User: The target is MntR, a transcriptional regulator from Spirochaetota, or possibly one domain of it.

Target sequence: MTEALEDYVEAIYILRGKDKTPVRIKNLATYLNLNKTTVVAAVKRLKESNLVNQEHYGYIFLTEDGEKKAFEIYNRHKVLKAFLMEVVKVDEKTAEEEACKMEHILSQETIYKMNLMIKKKPILKETKPS

The starting design is a 78-residue minibinder: NEPVRDAAEDAIDLLQKYWGAKSKEEGFEMLKNATPEQQDELLELFKEDLKLQAVDEYMSEEEIEEFFRQIIEWARSQ

The predicted pose of the binder on its target:
């Protein structure tokens, strides 16, 4: 799956959220800062790969395979962002931007080892910013 | 009805983009009070917007027109 298609699958996963809100072309276009025509073409490729279905009013739903792929990509993003913020100490905006760019080029082994470094970080004993 | 709500929001967005509504509330009032001539004009904009999103691959023109009529009825019931 291409780097760009992974971004779309992840965006669909994020936008639908826990409530599984129906995802639309306009939602993806706004989220990804792309025009609707570009998004339509990408969603068509996701359909051809059996990662999404589209139904009434053009609503986009992840298939079972799409769910698995989206979860995998989302977790890679989370680990990398957490590593950049908690181990490297980069601010959240920078961490988000760099995680989005880096996640497509890093191996699963690298992500795994980054995750281990997060776990070695001393956990603040139940103290949260308030 | 979730599809009707989403379609109503699409129509309101078009009113903001093309007809000068300054807020969603103003757009909703414009939708609610639209004359037959305004409804016809808005319907064509609605069809074009849905076509840009490839919705016409999943709904016929007749279904889109009926859906628009439901949006108008819904708006007036609020």
């Amino acid at each position: 799956m291409t780097e760009a298609l992974e971004d779309y699958v992840e965006a669909i996963y994020i936008l639908r959220g826990k409530d599984k809100t129906p995802v639309r072309i306009k939602n993806l276009a706004t989220y990804l800062n792309l025009n609707k025509t570009t998004v339509v073409a990408a969603v068509k490729r996701l359909k051809e790969s059996n990662l999404v279905n589209q139904e009434h009013y053009g609503y986009i739903f992840l298939t079972e395979d799409g769910e698995k792929k989206a979860f995998e990509i989302y977790n890679r993003h989370k680990v990398l962002k957490a590593f950049l913020m908690e181990v490297v100490k980069v601010d959240e905006k920078t961490a988000e931007e760099e995680a989005c760019k880096m996640e497509h080029i890093l191996s699963q082994e690298t992500i795994y080892k980054m995750n281990l470094m997060i776990k070695k970080k001393p956990i603040l004993k139940e103290t949260k910013p308030s | 009805n979730e599809p009707v709500r989403d379609a109503a929001e699409d129509a309101i967005d078009l009113l903001q983009k093309y007809w000068g509504a300054k807020s969603k509330e103003e757009g909703f009032e414009m939708l609610k009070n639209a004359t037959p001539e305004q409804q016809d004009e808005l319907l064509e904009l609605f069809k074009e917007d849905l076509k840009l999103q490839a919705v016409d691959e999943y709904m016929s023109e007749e279904e889109i027109e009926e859906f628009f009529r439901q949006i108008i009825e819904w708006a007036r019931s609020q």

What is the site like?

Reply: Much of it is positively charged, through the target's R24, K26, K36, K44 and K47. Its I25 and V40 offer nonpolar surface, and a strand-and-loop stretch from Q54 to Y59 displays H56, Y57 and Y59. All structures and binding effects discussed here are computed, not measured in a laboratory.

User: What does W19F do in the binder's first helix?

Reply: Predicted binding is essentially unchanged. Neither ring keeps a lasting contact with the target, and the starting design remains the parent sequence.

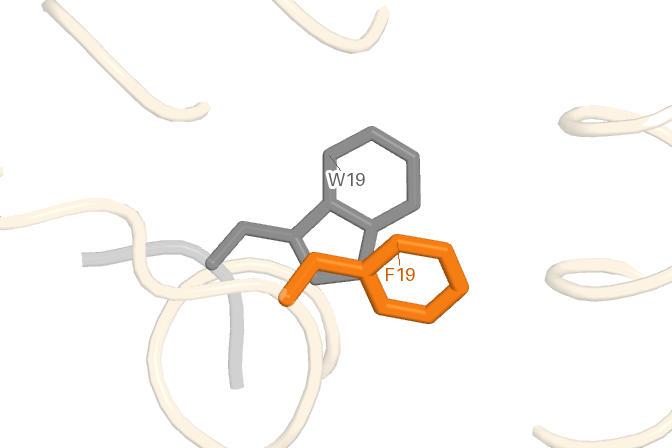
W19F has no target residue near enough to draw; in the close-ups, old side chains are gray, new ones orange and target residues blue. In every panel, a dashed line is a polar contact in that particular model; a bond that most other predictions lack is treated as absent in the text.

User: And F67L, in the fourth helix?

Reply: This replacement is predicted to boost binding, and the variant becomes the parent sequence. Both side chains rest against the target's Y57, so the contacts alone do not explain the gain. The smaller, more flexible leucine may fit more easily beside that ring.

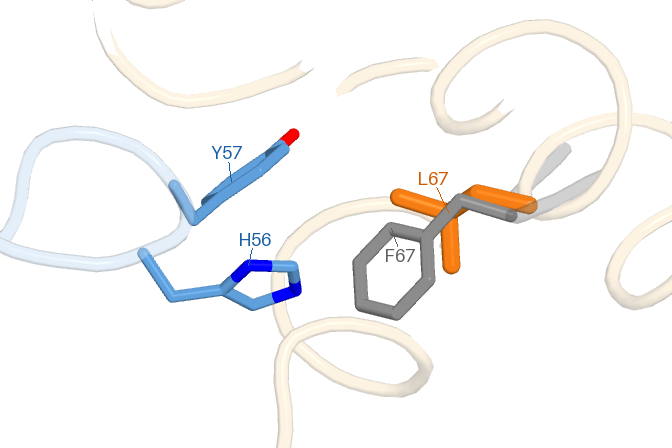
F67L with the target's H56 and Y57.

User: How does L50I fare in the third helix?

Reply: It brings a large predicted loss, so leucine stays. Isoleucine still meets the target's Y57, but binder Q53 loses its contact with target I25 and its hydrogen bond to the target's K26 backbone. Branching close to the backbone may shift this part of the helix.

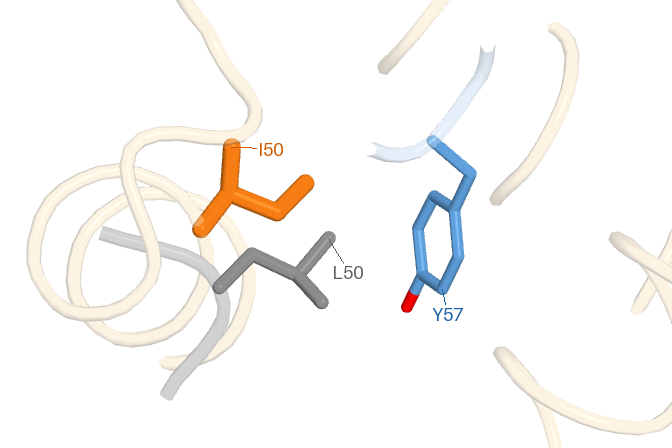
L50I beside the target's Y57.

User: What about V55L, in the following loop?

Reply: V55L is predicted to diminish binding sharply and is dropped. Valine touches the target's Y57, and leucine reaches its G58 as well. However, binder P3 parts from target H56 and Y57, and binder Y58 from target E55, suggesting that the extra bulk disturbs how the binder sits.

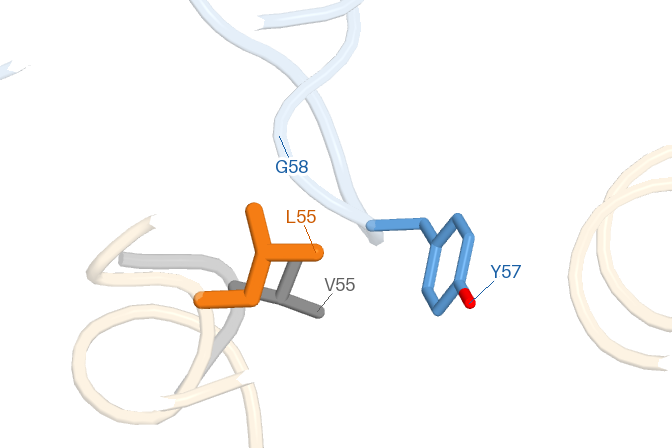
V55L with the target's Y57 and G58.

User: What happens with Y58F in the same loop?

Reply: The prediction hardly moves, and tyrosine is retained. Phenylalanine gives up hydrogen bonds to the target's K47 and Q54 but still lies along its Q54, E55 and G58. The hydroxyl therefore seems to add little net benefit.

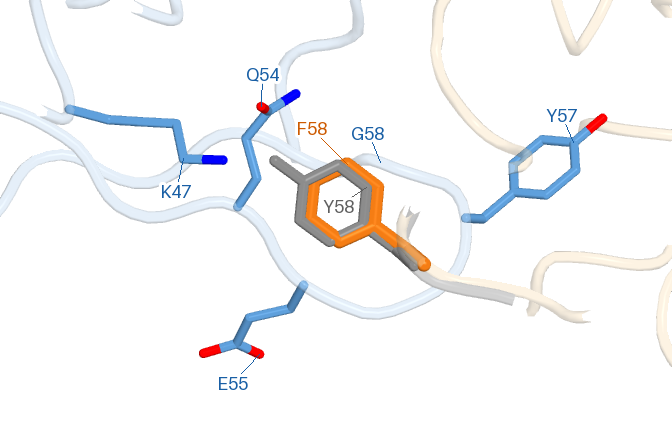
Y58F among the target's K47, Q54, E55, Y57 and G58.

User: And F46V, in the third helix?

Reply: There is no appreciable predicted change, and the parent sequence stands. Phenylalanine only grazes the target's Y57, and valine has no persistent target contact, so little is given up at the interface.

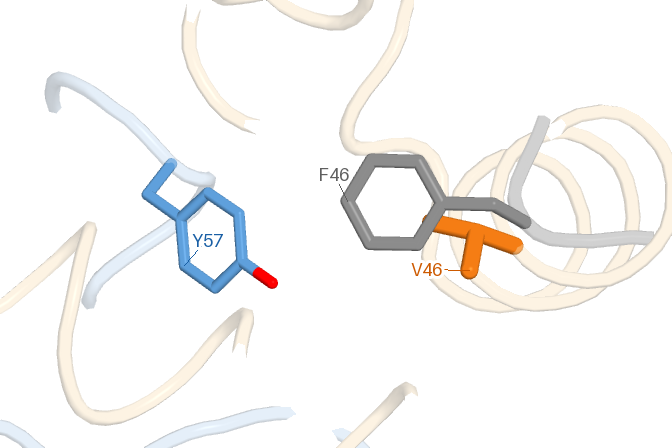
F46V near the target's Y57.

User: What does A54P do just after that helix?

Reply: The result is a predicted loss, so alanine stays. Alanine sits against the target's V40, whereas proline merely brushes its Q54. Binder Q53 gains a hydrogen bond to target R24 but loses its hold on target K36 and the K26 backbone, while binder Y58 leaves target G58. Proline's rigid backbone probably reshapes the loop.

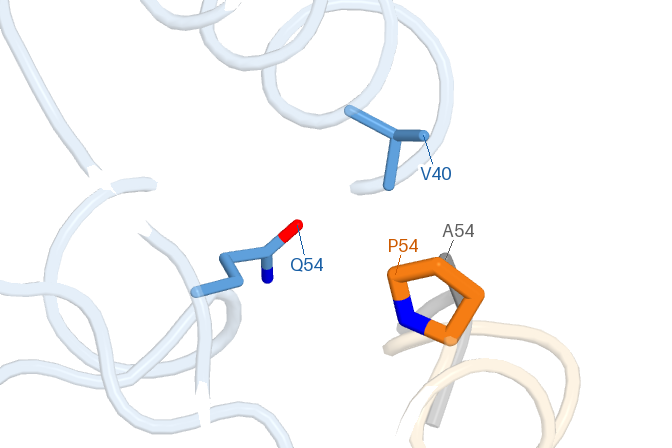
A54P with the target's V40 and Q54.

User: How about A34L, in an earlier loop?

Reply: Binding is predicted to stay about level, and the replacement is not adopted. Neither alanine nor leucine engages the target consistently, so the added nonpolar surface has no partner there.

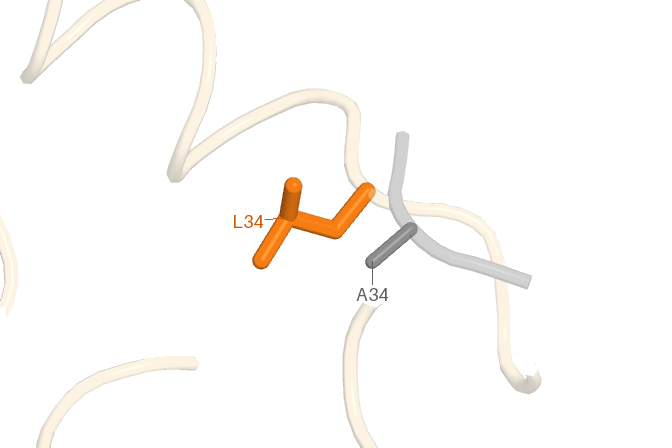
A34L, with no target residue close enough to show.

User: What comes of Q53H, in the third helix?

Reply: A large predicted loss rules it out. Glutamine lies against the target's I25 and K36 and hydrogen-bonds to its K26 backbone. Histidine touches those same residues, but its hydrogen bond goes to K36. The salt bridge from binder D49 to target K36 disappears, as does binder A54's contact with target V40. The bulky ring may crowd its neighbours out of place.

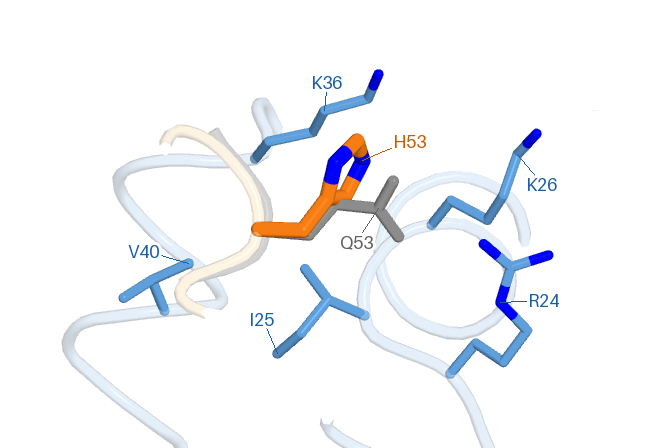
Q53H amid the target's R24, I25, K26, K36 and V40.

User: What about A7F, in the first helix?

Reply: A7F gives a predicted gain and joins F67L in the parent sequence. Alanine reaches only the target's Y57, while phenylalanine also meets its R24 and Y59. An aromatic ring suits tyrosines and arginine's flat, charged end, so it plausibly fills unused space.

Nearby contacts rearrange too. Target R24 now forms a salt bridge with binder D6, replacing simple packing, and a hydrogen bond with binder Q53. Binder D10 settles against target K26 but loses its hydrogen bond to target Y57, and binder P3 leaves target H56.

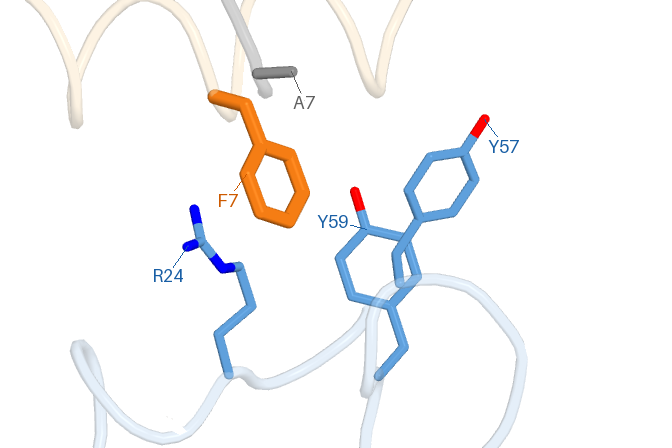
A7F with the target's R24, Y57 and Y59.

User: And F7Y at that position?

Reply: It is predicted to be roughly neutral, so phenylalanine remains. Tyrosine still touches the target's R24 and Y57, adding hydrogen bonds to R24 and the Y57 backbone. It loses target Y59, though, and the salt bridge between binder E57 and target K44 goes. These changes may offset each other.

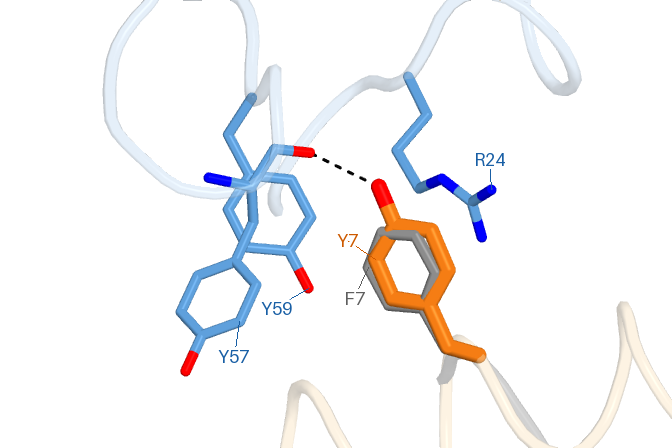
F7Y with the target's R24, Y57 and Y59.

User: What does D10H do, one helical turn along?

Reply: It is predicted to diminish binding greatly, and aspartate is kept. Aspartate forms salt bridges with the target's R24 and K26. Histidine, usually uncharged, manages only a hydrogen bond to R24 and packing against K26. Binder F7 also loses target Y59, and binder Q53 its bond to target R24. Negative charge here likely helps organize the whole patch.

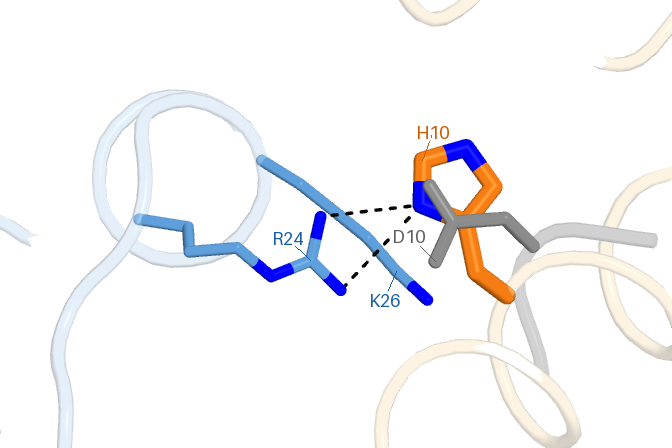
D10H facing the target's R24 and K26.

User: How does D49E fare in the third helix?

Reply: No clear predicted gain or loss appears, leaving the parent sequence as it is. Either acid forms a salt bridge with the target's K36, so the extra length seems tolerated. Elsewhere, binder V55 gains contact with target Y57 and binder E63 bonds to target H56, while binder Q53 leaves target K36 and the binder's Y58 backbone releases target H56.

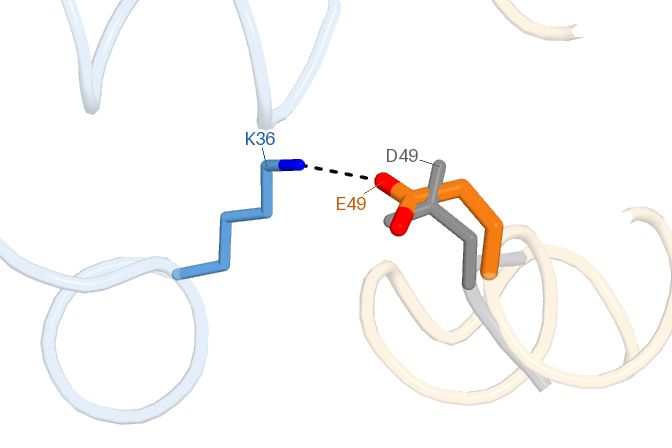
D49E beside the target's K36.

User: And Q53D?

Reply: Predicted binding holds about steady, and glutamine stays. Aspartate keeps contact with the target's I25 and K36, and trades hydrogen bonds to its R24 and K26 backbone for salt bridges with R24 and K36. Binder D49 loses its own bridge to that lysine. Histidine also costs that bridge and the backbone bond, but aspartate's charge and small size may compensate.

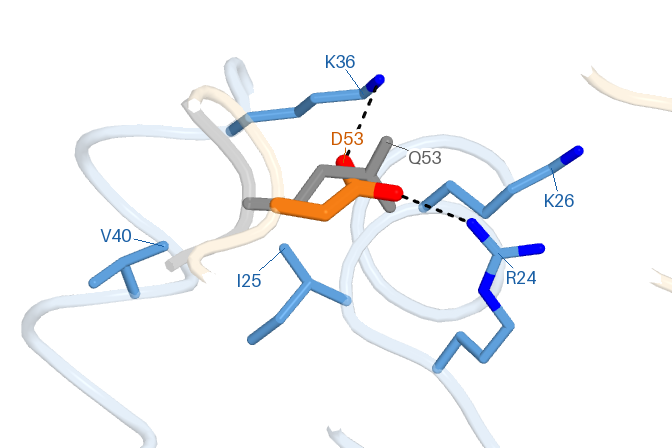
Q53D amid the target's R24, I25, K26, K36 and V40.

User: What happens with M59F, in the loop before the fourth helix?

Reply: This variant shows a predicted loss and is set aside. Both side chains lie against the target's H56 and Y57. With phenylalanine, however, binder E57 loses its salt bridge to target K44, and the binder's Y58 backbone its hydrogen bond to target H56. Flexible methionine may accommodate the loop better than a stiff ring.

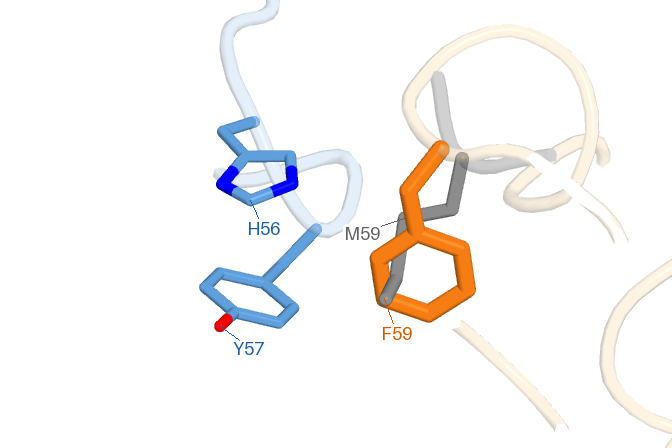
M59F against the target's H56 and Y57.

User: What about Y58H?

Reply: The predicted effect is negligible, and tyrosine stays. Histidine loses the target's K47 and E55, but keeps the hydrogen bond to its Q54, the packing against Q54 and G58, and the backbone bond to H56. As with phenylalanine, a ring along this stretch appears sufficient.

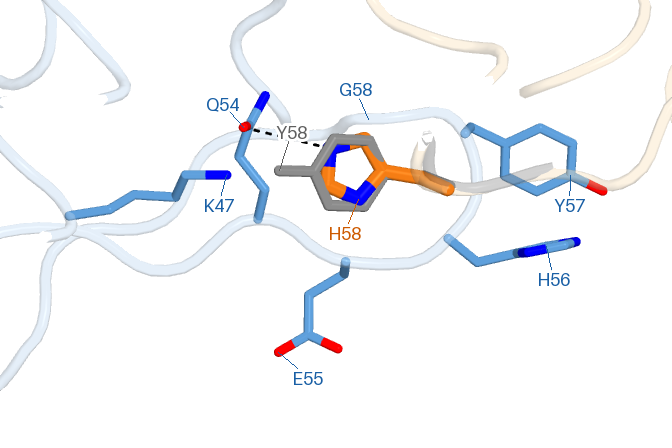
Y58H among the target's K47, Q54, E55, H56, Y57 and G58.

User: Which design is best overall?

Reply: It is A7F+F67L, with a large predicted gain over the starting design and a confidently modelled interface.

Final sequence: NEPVRDFAEDAIDLLQKYWGAKSKEEGFEMLKNATPEQQDELLELFKEDLKLQAVDEYMSEEEIEELFRQIIEWARSQ

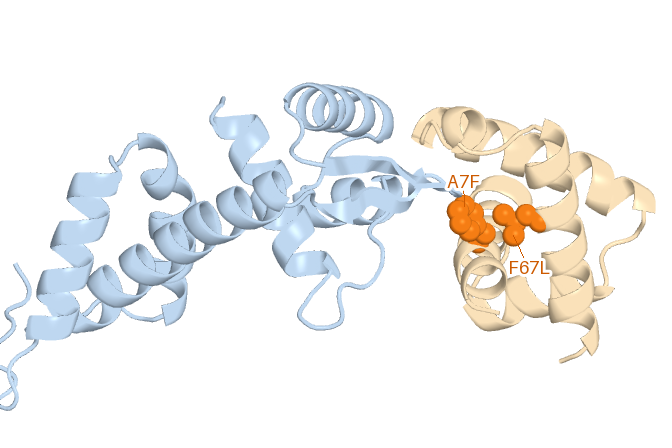
The final complex, with the target pale blue, the binder pale orange and side chains that differ from the start as orange spheres.

User: So what does this target want from a binder?

Reply: The predictions favor acidic side chains facing its basic residues, with well-fitted nonpolar ones around its Y57. Binder D6, D10 and D13 pair with the target's R24 and K26, binder D49 with target K36, and binder E57 with target K44. The charge at position 10 looks especially important, while position 49 accepts either acid.

Around the target's Y57, they favor phenylalanine or tyrosine at binder position 7, leucine over phenylalanine at 67, and retaining L50, V55 and M59. Binder position 53 takes glutamine or aspartate, alanine at 54 suits the target's V40, and 58 accepts tyrosine, phenylalanine or histidine. The replacements at binder positions 19, 34 and 46 make little predicted difference.

The models argue against histidine at binder position 10 or 53, isoleucine at 50, proline at 54, and the bulkier leucine at 55 or phenylalanine at 59. Several of these keep their own target contacts while neighbouring ones disappear, so the predictions favor side chains that fit without unsettling the rest of the interface.